# Substitutions in a minibinder against NADPH-dependent 7-cyano-7-deazaguanine reductase

The target was a bacterial NADPH-dependent 7-cyano-7-deazaguanine reductase.

Target sequence: MDFTETPSADQLETFPNPKPGRDYSIEIICPEFTSVCPKTGQPDYGTIVFTYTPGEKCVELKSLKLYLQRFRNQGIFYEQVTNRLLDDFVEASQPVRCVVVSKWTPRGGISTNVTASYTAEQTRPG

Starting minibinder sequence: EKIIYFEEYPNVFAKIFEEDGWLYLQIFVKNKNGEWELVFNMSTRDDEEFLKFFAKKYVKQYQ

In silico complex, binder last:
Amino acid sequence: MDFTETPSADQLETFPNPKPGRDYSIEIICPEFTSVCPKTGQPDYGTIVFTYTPGEKCVELKSLKLYLQRFRNQGIFYEQVTNRLLDDFVEASQPVRCVVVSKWTPRGGISTNVTASYTAEQTRPG
Amino acid sequence: EKIIYFEEYPNVFAKIFEEDGWLYLQIFVKNKNGEWELVFNMSTRDDEEFLKFFAKKYVKQYQ
């Protein structure tokens, strides 16, 4: 089904972590993110960085790319989209920890970076 | 350091290198301006075969 209108966590595909319990870090850098400014209706441009330590599952990058593209027509504030990206990524992959950073082009002389983070409550040392 | 190019994917390359006891896999893609951008960075204390698994899994996904 084409989900171009509404992004959701179930659009993110995963595959088994080849070394569960190992403490390693994956950083996915998505430089072409775009959404719509709710106030002006103009595109906002940013870079989204997902940094996570996988639990049982790793995220498929093509599904992530398509999921992110669904935001291009979404009217959503920087703070809201960053937290939504974190929540969906965590729901889909259930990582040991995950940080989402969004870095936005300036508006009105103000530059915004947003950081949202998640840590699972019971982490097994690797 | 190893730089890996892919004949089927001319707009992607990967690097595998070691620094300060960590092994890294980095994947670069060519953007619309013809410039190489870092899009994936992974670090591990494991071995190069672990990184090659991710390289093979992910490189084609940037097409």

All structures and binding outcomes described here were predicted by computation, and none was measured experimentally.

## V39T/M42Q/K57F

In the starting binder, Val39 formed a backbone hydrogen bond with target Ile29 and touched Pro31, Met42 lay against target Tyr24 and Ile26, and Lys57 contacted target Phe15 and formed a salt bridge with Glu60. Replacing all three was predicted to diminish binding sharply. No reliable complex emerged, leaving the cause unresolved.

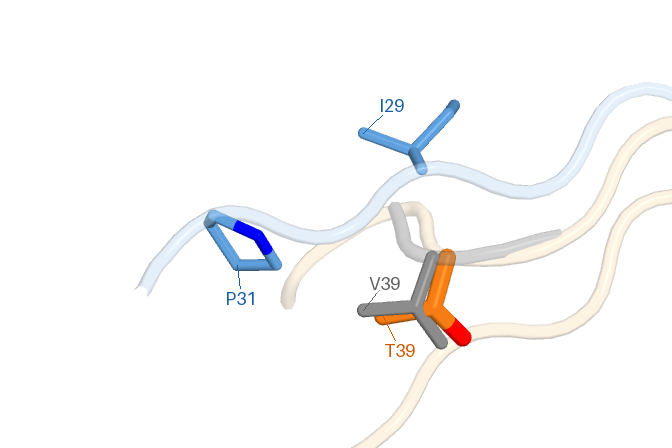
V39T near target Ile29 and Pro31, with the old side chain gray, the new one orange and target residues blue. The close-ups each come from a single predicted structure, whose polar contacts are dashed; some don't hold up in repeat predictions, and the text doesn't count them.

## L38A/F40Y/F53I

Binder Leu38 rested on target Ile29, Phe40 on Ile26, and Phe53 on Phe15 and Pro18. The predicted effect of substituting them was strongly negative. The variant could not be placed with confidence, although shrinking two hydrophobic side chains may have contributed.

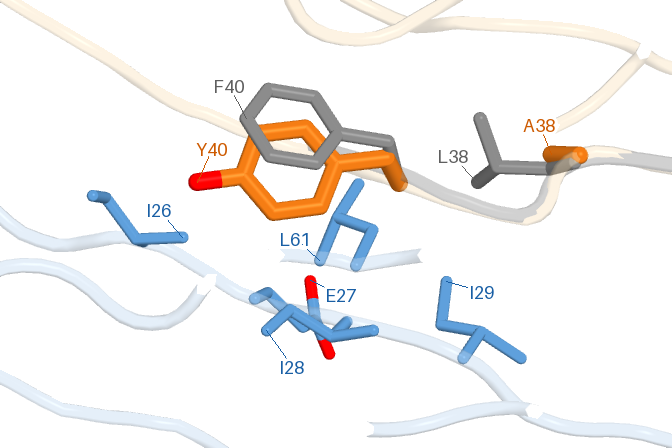
F40Y and L38A laid onto the earlier design's pose, beside target Ile26, Ile28, Ile29 and Leu61.

## S43Y/F54Y/K57R

Binder Ser43 paired with the backbone of target Ser25, Phe54 nestled among target Phe15, Pro18, Tyr24, Ile26 and Cys58, and Lys57 reached Phe15 and Glu60. This variant was expected to reduce affinity. Tyr43 kept the pairing, but Arg57 lost the salt bridge, and Tyr54 retained only Pro18 and Tyr24, hydrogen-bonding to the latter. The lost contacts perhaps outweighed the new ones.

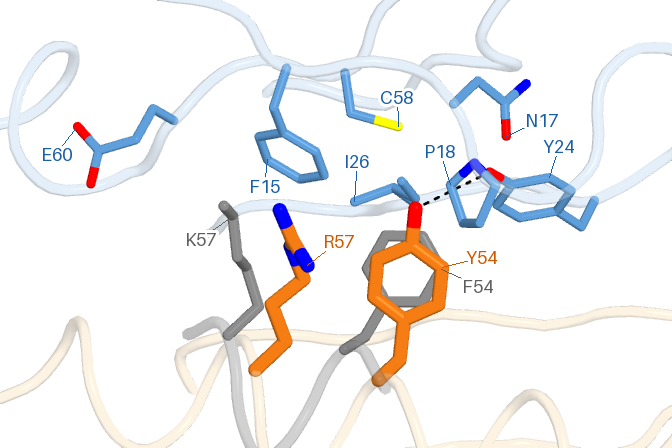
F54Y and K57R with target Phe15, Pro18, Tyr24, Ile26, Cys58 and Glu60.

## F54H

Binder Phe54, with its broad nonpolar contacts on the target, was next replaced alone. The substitution was predicted to diminish binding. His54 touched only target Pro18, and binder Asp46 parted from target Lys19. In this setting, the smaller, more polar ring apparently gave up packing without gaining a hydrogen bond.

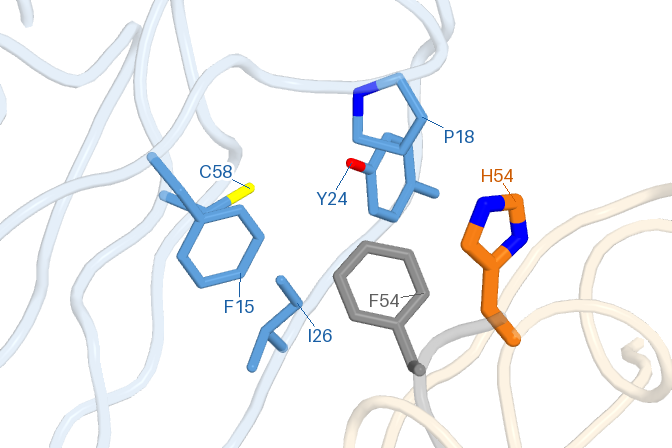
F54H among target Phe15, Pro18, Tyr24, Ile26 and Cys58.

## V39A/D46N/F53L

Binder Val39 contacted target Ile29 and Pro31, Asp46 formed salt bridges with Lys19 and Arg22, and Phe53 covered Phe15 and Pro18. A large reduction in affinity was expected, and no dependable pose was found. Lost charge and reduced nonpolar bulk were both plausible causes.

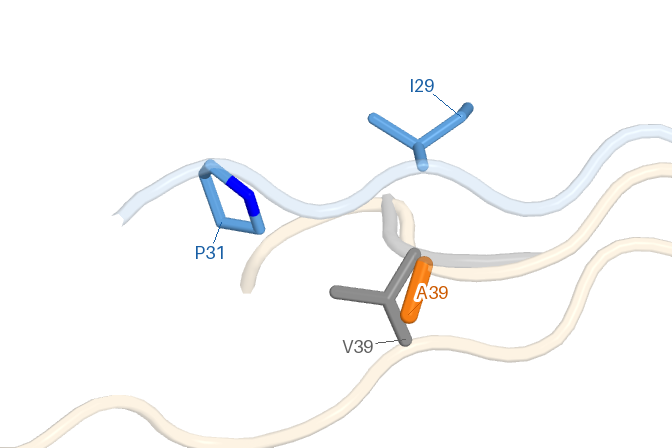
V39A beside target Ile29 and Pro31.

## D46S

This substitution altered only binder Asp46, the loop residue paired with target Lys19 and Arg22. Its predicted effect was strongly negative. Ser46 hydrogen-bonded to Arg22 but no longer reached Lys19, suggesting that a neutral hydroxyl was a poor replacement for a carboxylate at this basic patch.

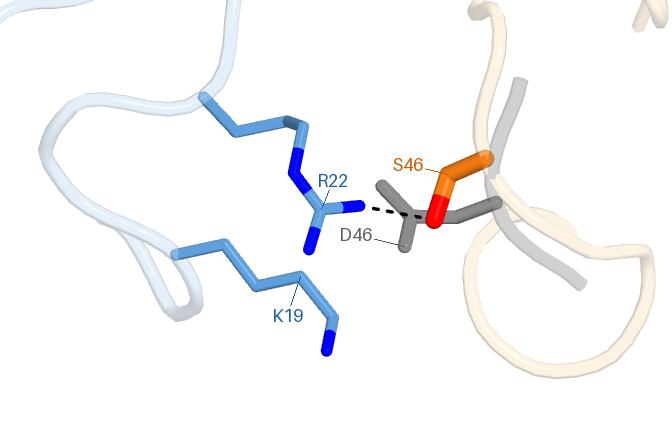
D46S with target Lys19 and Arg22.

## K57F

Binder Lys57, which lay along target Phe15 and paired with Glu60, was changed by itself. The variant was predicted to diminish binding. Phe57 kept the Phe15 contact without the salt bridge, while binder Asp46 lost target Lys19 and binder Phe50 lost Pro18. Lysine may have suited this mixed aromatic and acidic site better than a rigid, uncharged ring.

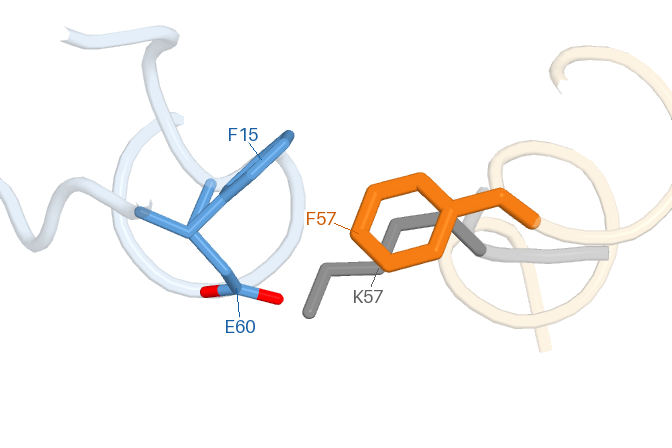
K57F with target Phe15 and Glu60.

## M42S/S43R/Q63L

Binder Met42 packed against target Tyr24 and Ile26, Ser43 paired with Ser25, and Gln63 only grazed Lys65. The predicted effect was negative. Arg43 preserved the pairing, and Leu63 made no lasting contact. Ser42 hydrogen-bonded to the backbone of target Ser25 but lost Tyr24, so reduced nonpolar coverage was a possible cause.

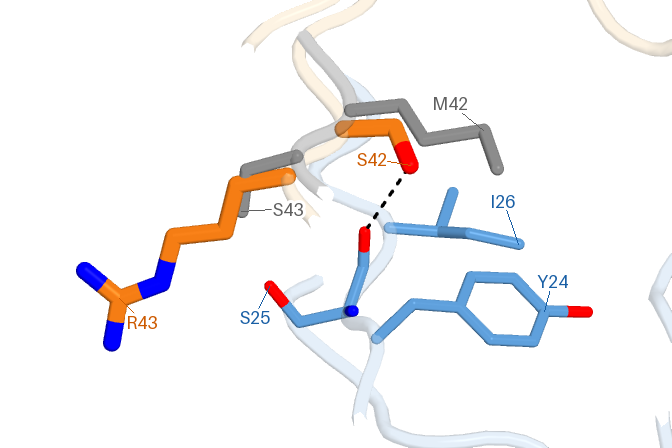
M42S and S43R along target Tyr24, Ser25 and Ile26.

## F50L

Phe50, in the binder's helix, sat against target Pro18, Lys19 and Tyr24. Leucine here was predicted to boost binding, and the variant became the working design. Leu50 retained the same partners. Binder Asp47 gained salt bridges with target Lys19 and Arg22, and binder Phe40 reached Ile28, although Asp46 lost Lys19 and Ser43 lost its backbone pairing. The smaller side chain may have let the surrounding interface settle more favorably.

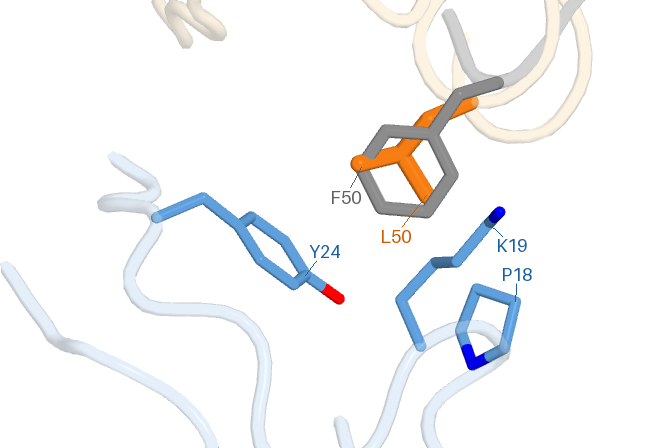
F50L against target Pro18, Lys19 and Tyr24.

## Y62K

Binder Tyr62 leaned on target Leu61. Exchanging it for lysine was expected to reduce affinity greatly. Lys62 still touched Leu61, but binder Lys57 and Gln61 lost their polar bonds to target Glu60, and Gln61 also lost the Lys62 backbone of the target. The aromatic ring may have helped seat this end of the helix.

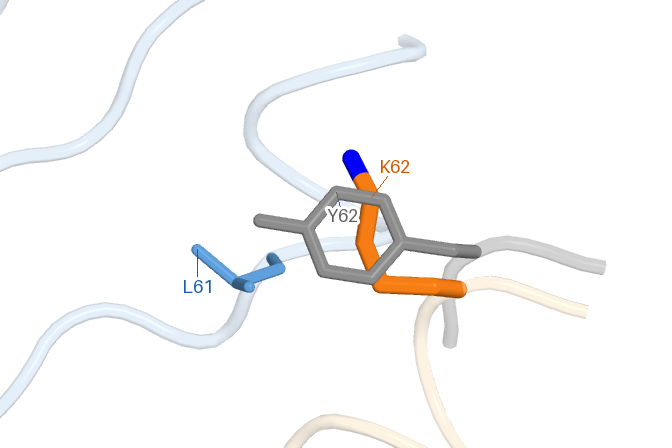
Y62K beside target Leu61.

## N41R/T44V/K57Y

Binder Asn41 hydrogen-bonded to target Glu27 through both backbone and side chain, Thr44 scarcely reached Arg22, and Lys57 contacted Phe15 and Glu60. Together, the substitutions were predicted to diminish binding markedly. Arg41 gained a salt bridge with Glu27 and Val44 met Tyr24, while Tyr57 and binder Gln61 lost their bonds to Glu60. These exchanges did not readily explain so large a decline.

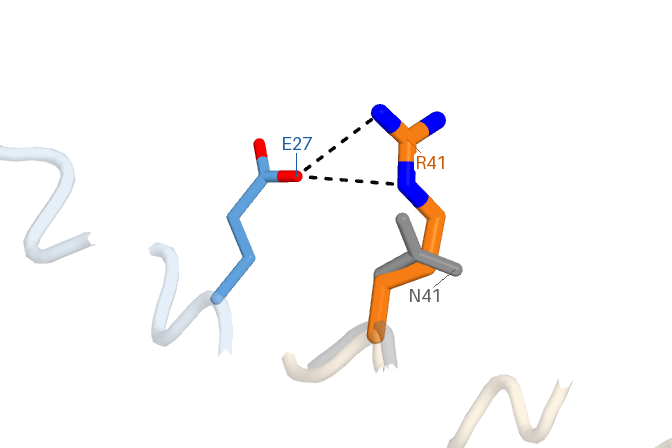
N41R with target Glu27.

## V39I/R45K/Y58F

Binder Val39 contacted target Ile29 and Pro31, and Arg45 had no stable partner. Tyr58 packed against target Phe15 and Leu61 and hydrogen-bonded to the Val59 backbone. The predicted effect was negative. Ile39 lost Pro31, Lys45 remained unengaged, and Phe58 kept only Leu61. Either the lost packing or the missing hydroxyl could have mattered.

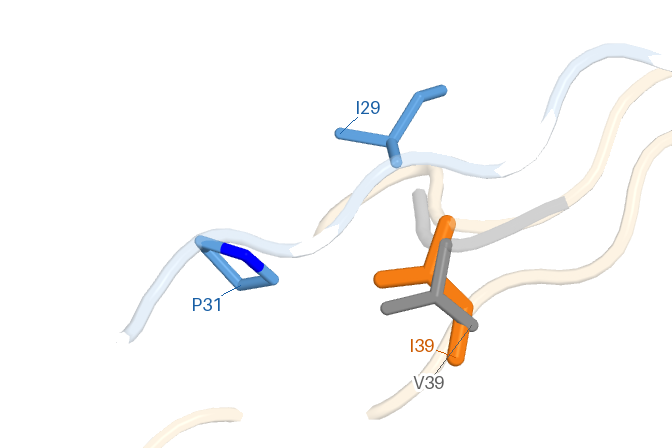
V39I near target Ile29 and Pro31.

## E37F/L38I/Q61E

Binder Glu37 touched target Pro31 near the like-charged Glu32, and Leu38 rested on Ile29. Gln61 hydrogen-bonded to target Glu60 and the backbone of Leu61 and Lys62. This combination was expected to reduce affinity severely. Ile38 kept its contact, but Phe37 found no partner. Glu61 lost the hydrogen bonds and placed a negative charge beside target Glu60, probably causing repulsion.

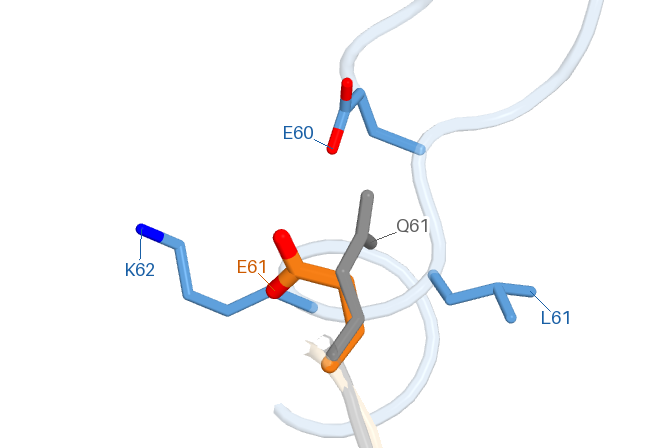
Q61E with target Glu60, Leu61 and Lys62.

## V39T/S43K/K57I

Binder Val39 met target Ile29 and Pro31, Ser43 now only brushed Tyr24 and Ser25, and Lys57 contacted Phe15 and Glu60. The variant was predicted to diminish binding. Lys43 restored the backbone bond to Ser25, but Thr39 lost Pro31 and Ile57 lost Glu60, which together may have outweighed that gain.

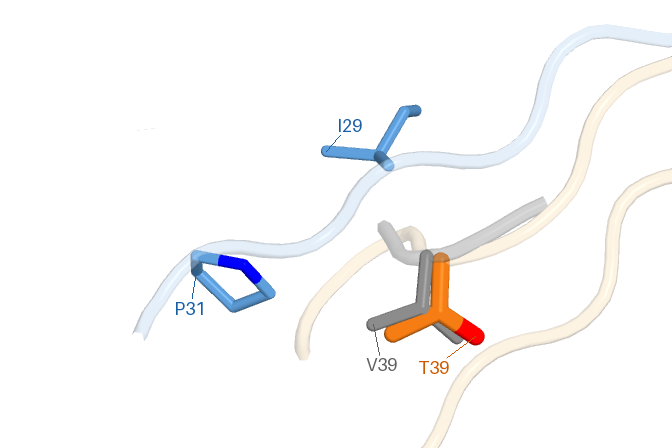
V39T beside target Ile29 and Pro31.

## F40L/N41R/F54H

Binder Phe40 packed against target Ile26 and Ile28, Asn41 bonded to Glu27, and Phe54 occupied the patch around Pro18 and Tyr24. These substitutions were expected to enhance affinity, and all three entered the working design.

Leu40 made only glancing contacts, Arg41 formed a salt bridge with Glu27, and His54 touched Pro18 and hydrogen-bonded to Tyr24. Binder Ser43 regained its backbone pairing, while Lys57 lost its salt bridge. The new polar bonds may have compensated for lighter packing. Since F54H alone and N41R in another combination had fared poorly, the benefit appeared to depend on context, and no single substitution could be credited.

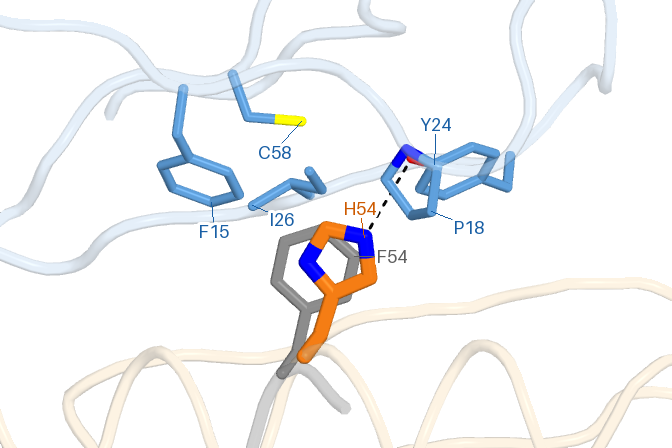
F54H with target Phe15, Pro18, Tyr24, Ile26 and Cys58.

## H54Q/Y58N/Y62N

Binder His54 engaged target Pro18 and Tyr24, Tyr58 covered Phe15 and Leu61, and Tyr62 also touched Leu61. The predicted effect of replacing these rings with amides was strongly negative. No credible pose remained, possibly because the helix had lost much of its packing surface.

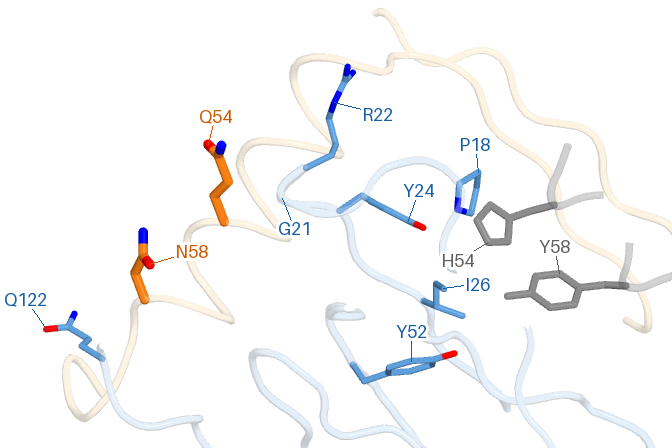
H54Q and Y58N laid onto the earlier design's pose, near target Pro18, Arg22, Tyr24, Ile26 and Tyr52.

## M42I/L50E/Q63A

Binder Met42 contacted target Tyr24 and Ile26, Leu50 contacted Lys19 and Tyr24, and Gln63 had no steady partner. The variant was predicted to diminish binding substantially. Ile42 kept its contacts and Ala63 stayed free. Glu50 paired with target Arg22 but left Tyr24, and binder Asp47 lost its salt bridges. The added carboxylate may have displaced an existing one while sacrificing hydrophobic contact.

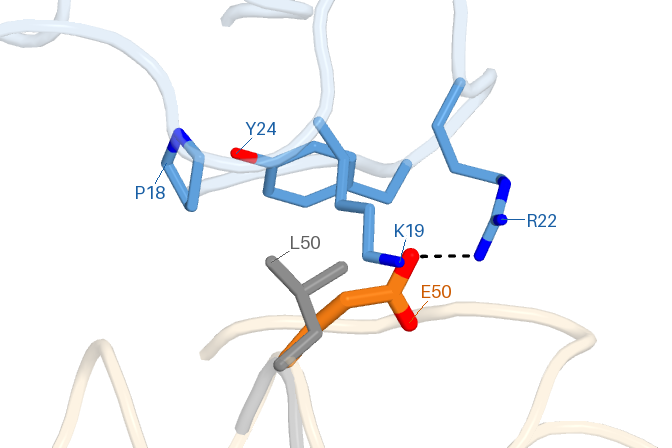
L50E among target Pro18, Lys19, Arg22 and Tyr24.

## M42I/S43K/F53W

Binder Met42 lay against target Tyr24 and Ile26, Ser43 paired with Ser25, and Phe53 by now touched only Pro18. This set was predicted to boost binding and was carried into the working design. Ile42 and Lys43 preserved their predecessors' contacts, Trp53 spanned Phe15 and Pro18, and binder Leu50 regained Pro18. The larger indole plausibly improved coverage, although its contribution was not isolated.

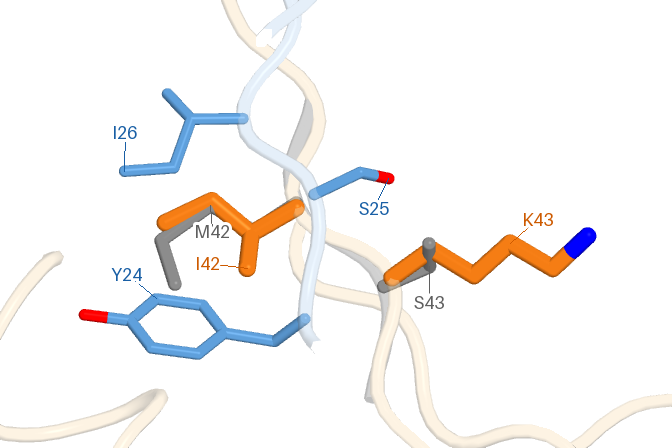
M42I and S43K along target Tyr24, Ser25 and Ile26.

## K57Y

Binder Lys57 now contacted only target Phe15. Tyrosine in its place was expected to reduce affinity, so the working design was retained. Tyr57 also touched Phe15, and the contacts offered no explanation. The preference for lysine thus seemed to extend beyond its earlier salt bridge.

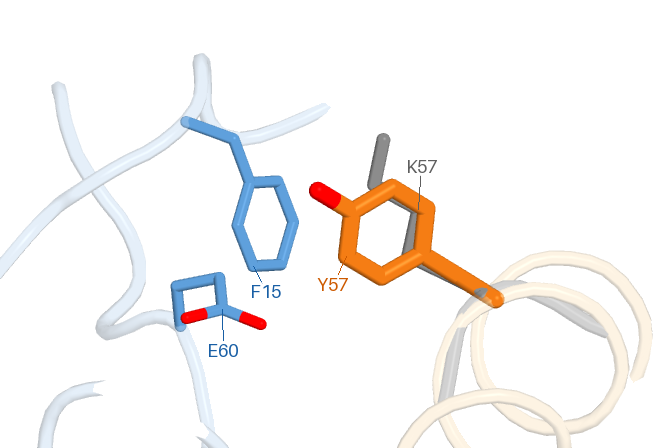
K57Y with target Phe15 and Glu60.

## The final design

The best design carried F40L/N41R/M42I/S43K/F50L/F53W/F54H. It was predicted to bind far better than the starting minibinder, with a confidently modelled interface.

Final sequence: EKIIYFEEYPNVFAKIFEEDGWLYLQIFVKNKNGEWELVLRIKTRDDEELLKWHAKKYVKQYQ

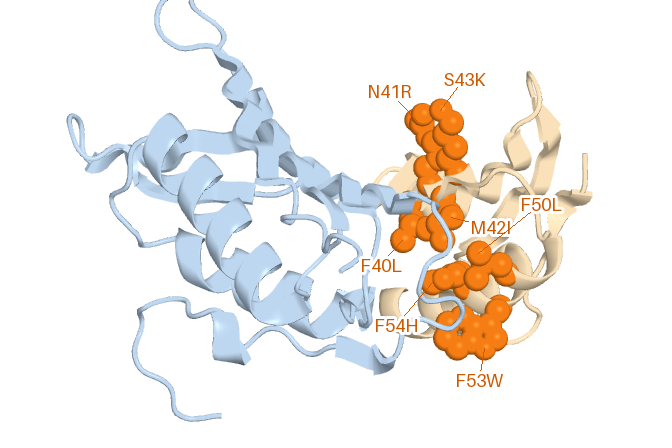
The final complex, with the target pale blue, the binder pale orange and side chains differing from the start as orange spheres.

## What the predictions favored

The predictions favored a binder strand whose positions 39, 41 and 43 paired with the backbone of target Ile29, Glu27 and Ser25. Leucine at 38 packed against Ile29, and a hydrophobic residue at 42 covered Tyr24 and Ile26. Arg41 complemented Glu27, although it featured in a gain only alongside Leu40 and His54. In the following loop, aspartates at 46 and 47 matched the target's basic Lys19 and Arg22.

Along the binder's helix, leucine was preferred to phenylalanine at 50, and a large aromatic residue at 53 suited target Phe15 and Pro18. Position 54 accepted histidine in the setting where it hydrogen-bonded to Tyr24. Lys57, Tyr58, Gln61 and Tyr62 completed the interface around target Phe15, Glu60 and Leu61.

The clearest changes to avoid, each tested alone, were serine at binder position 46, lysine at 62 and aromatic residues at 57. Evidence from combined substitutions also argued, less firmly, against acidic residues at 50 or 61, polar residues at 42, and replacing Val39 or Tyr58.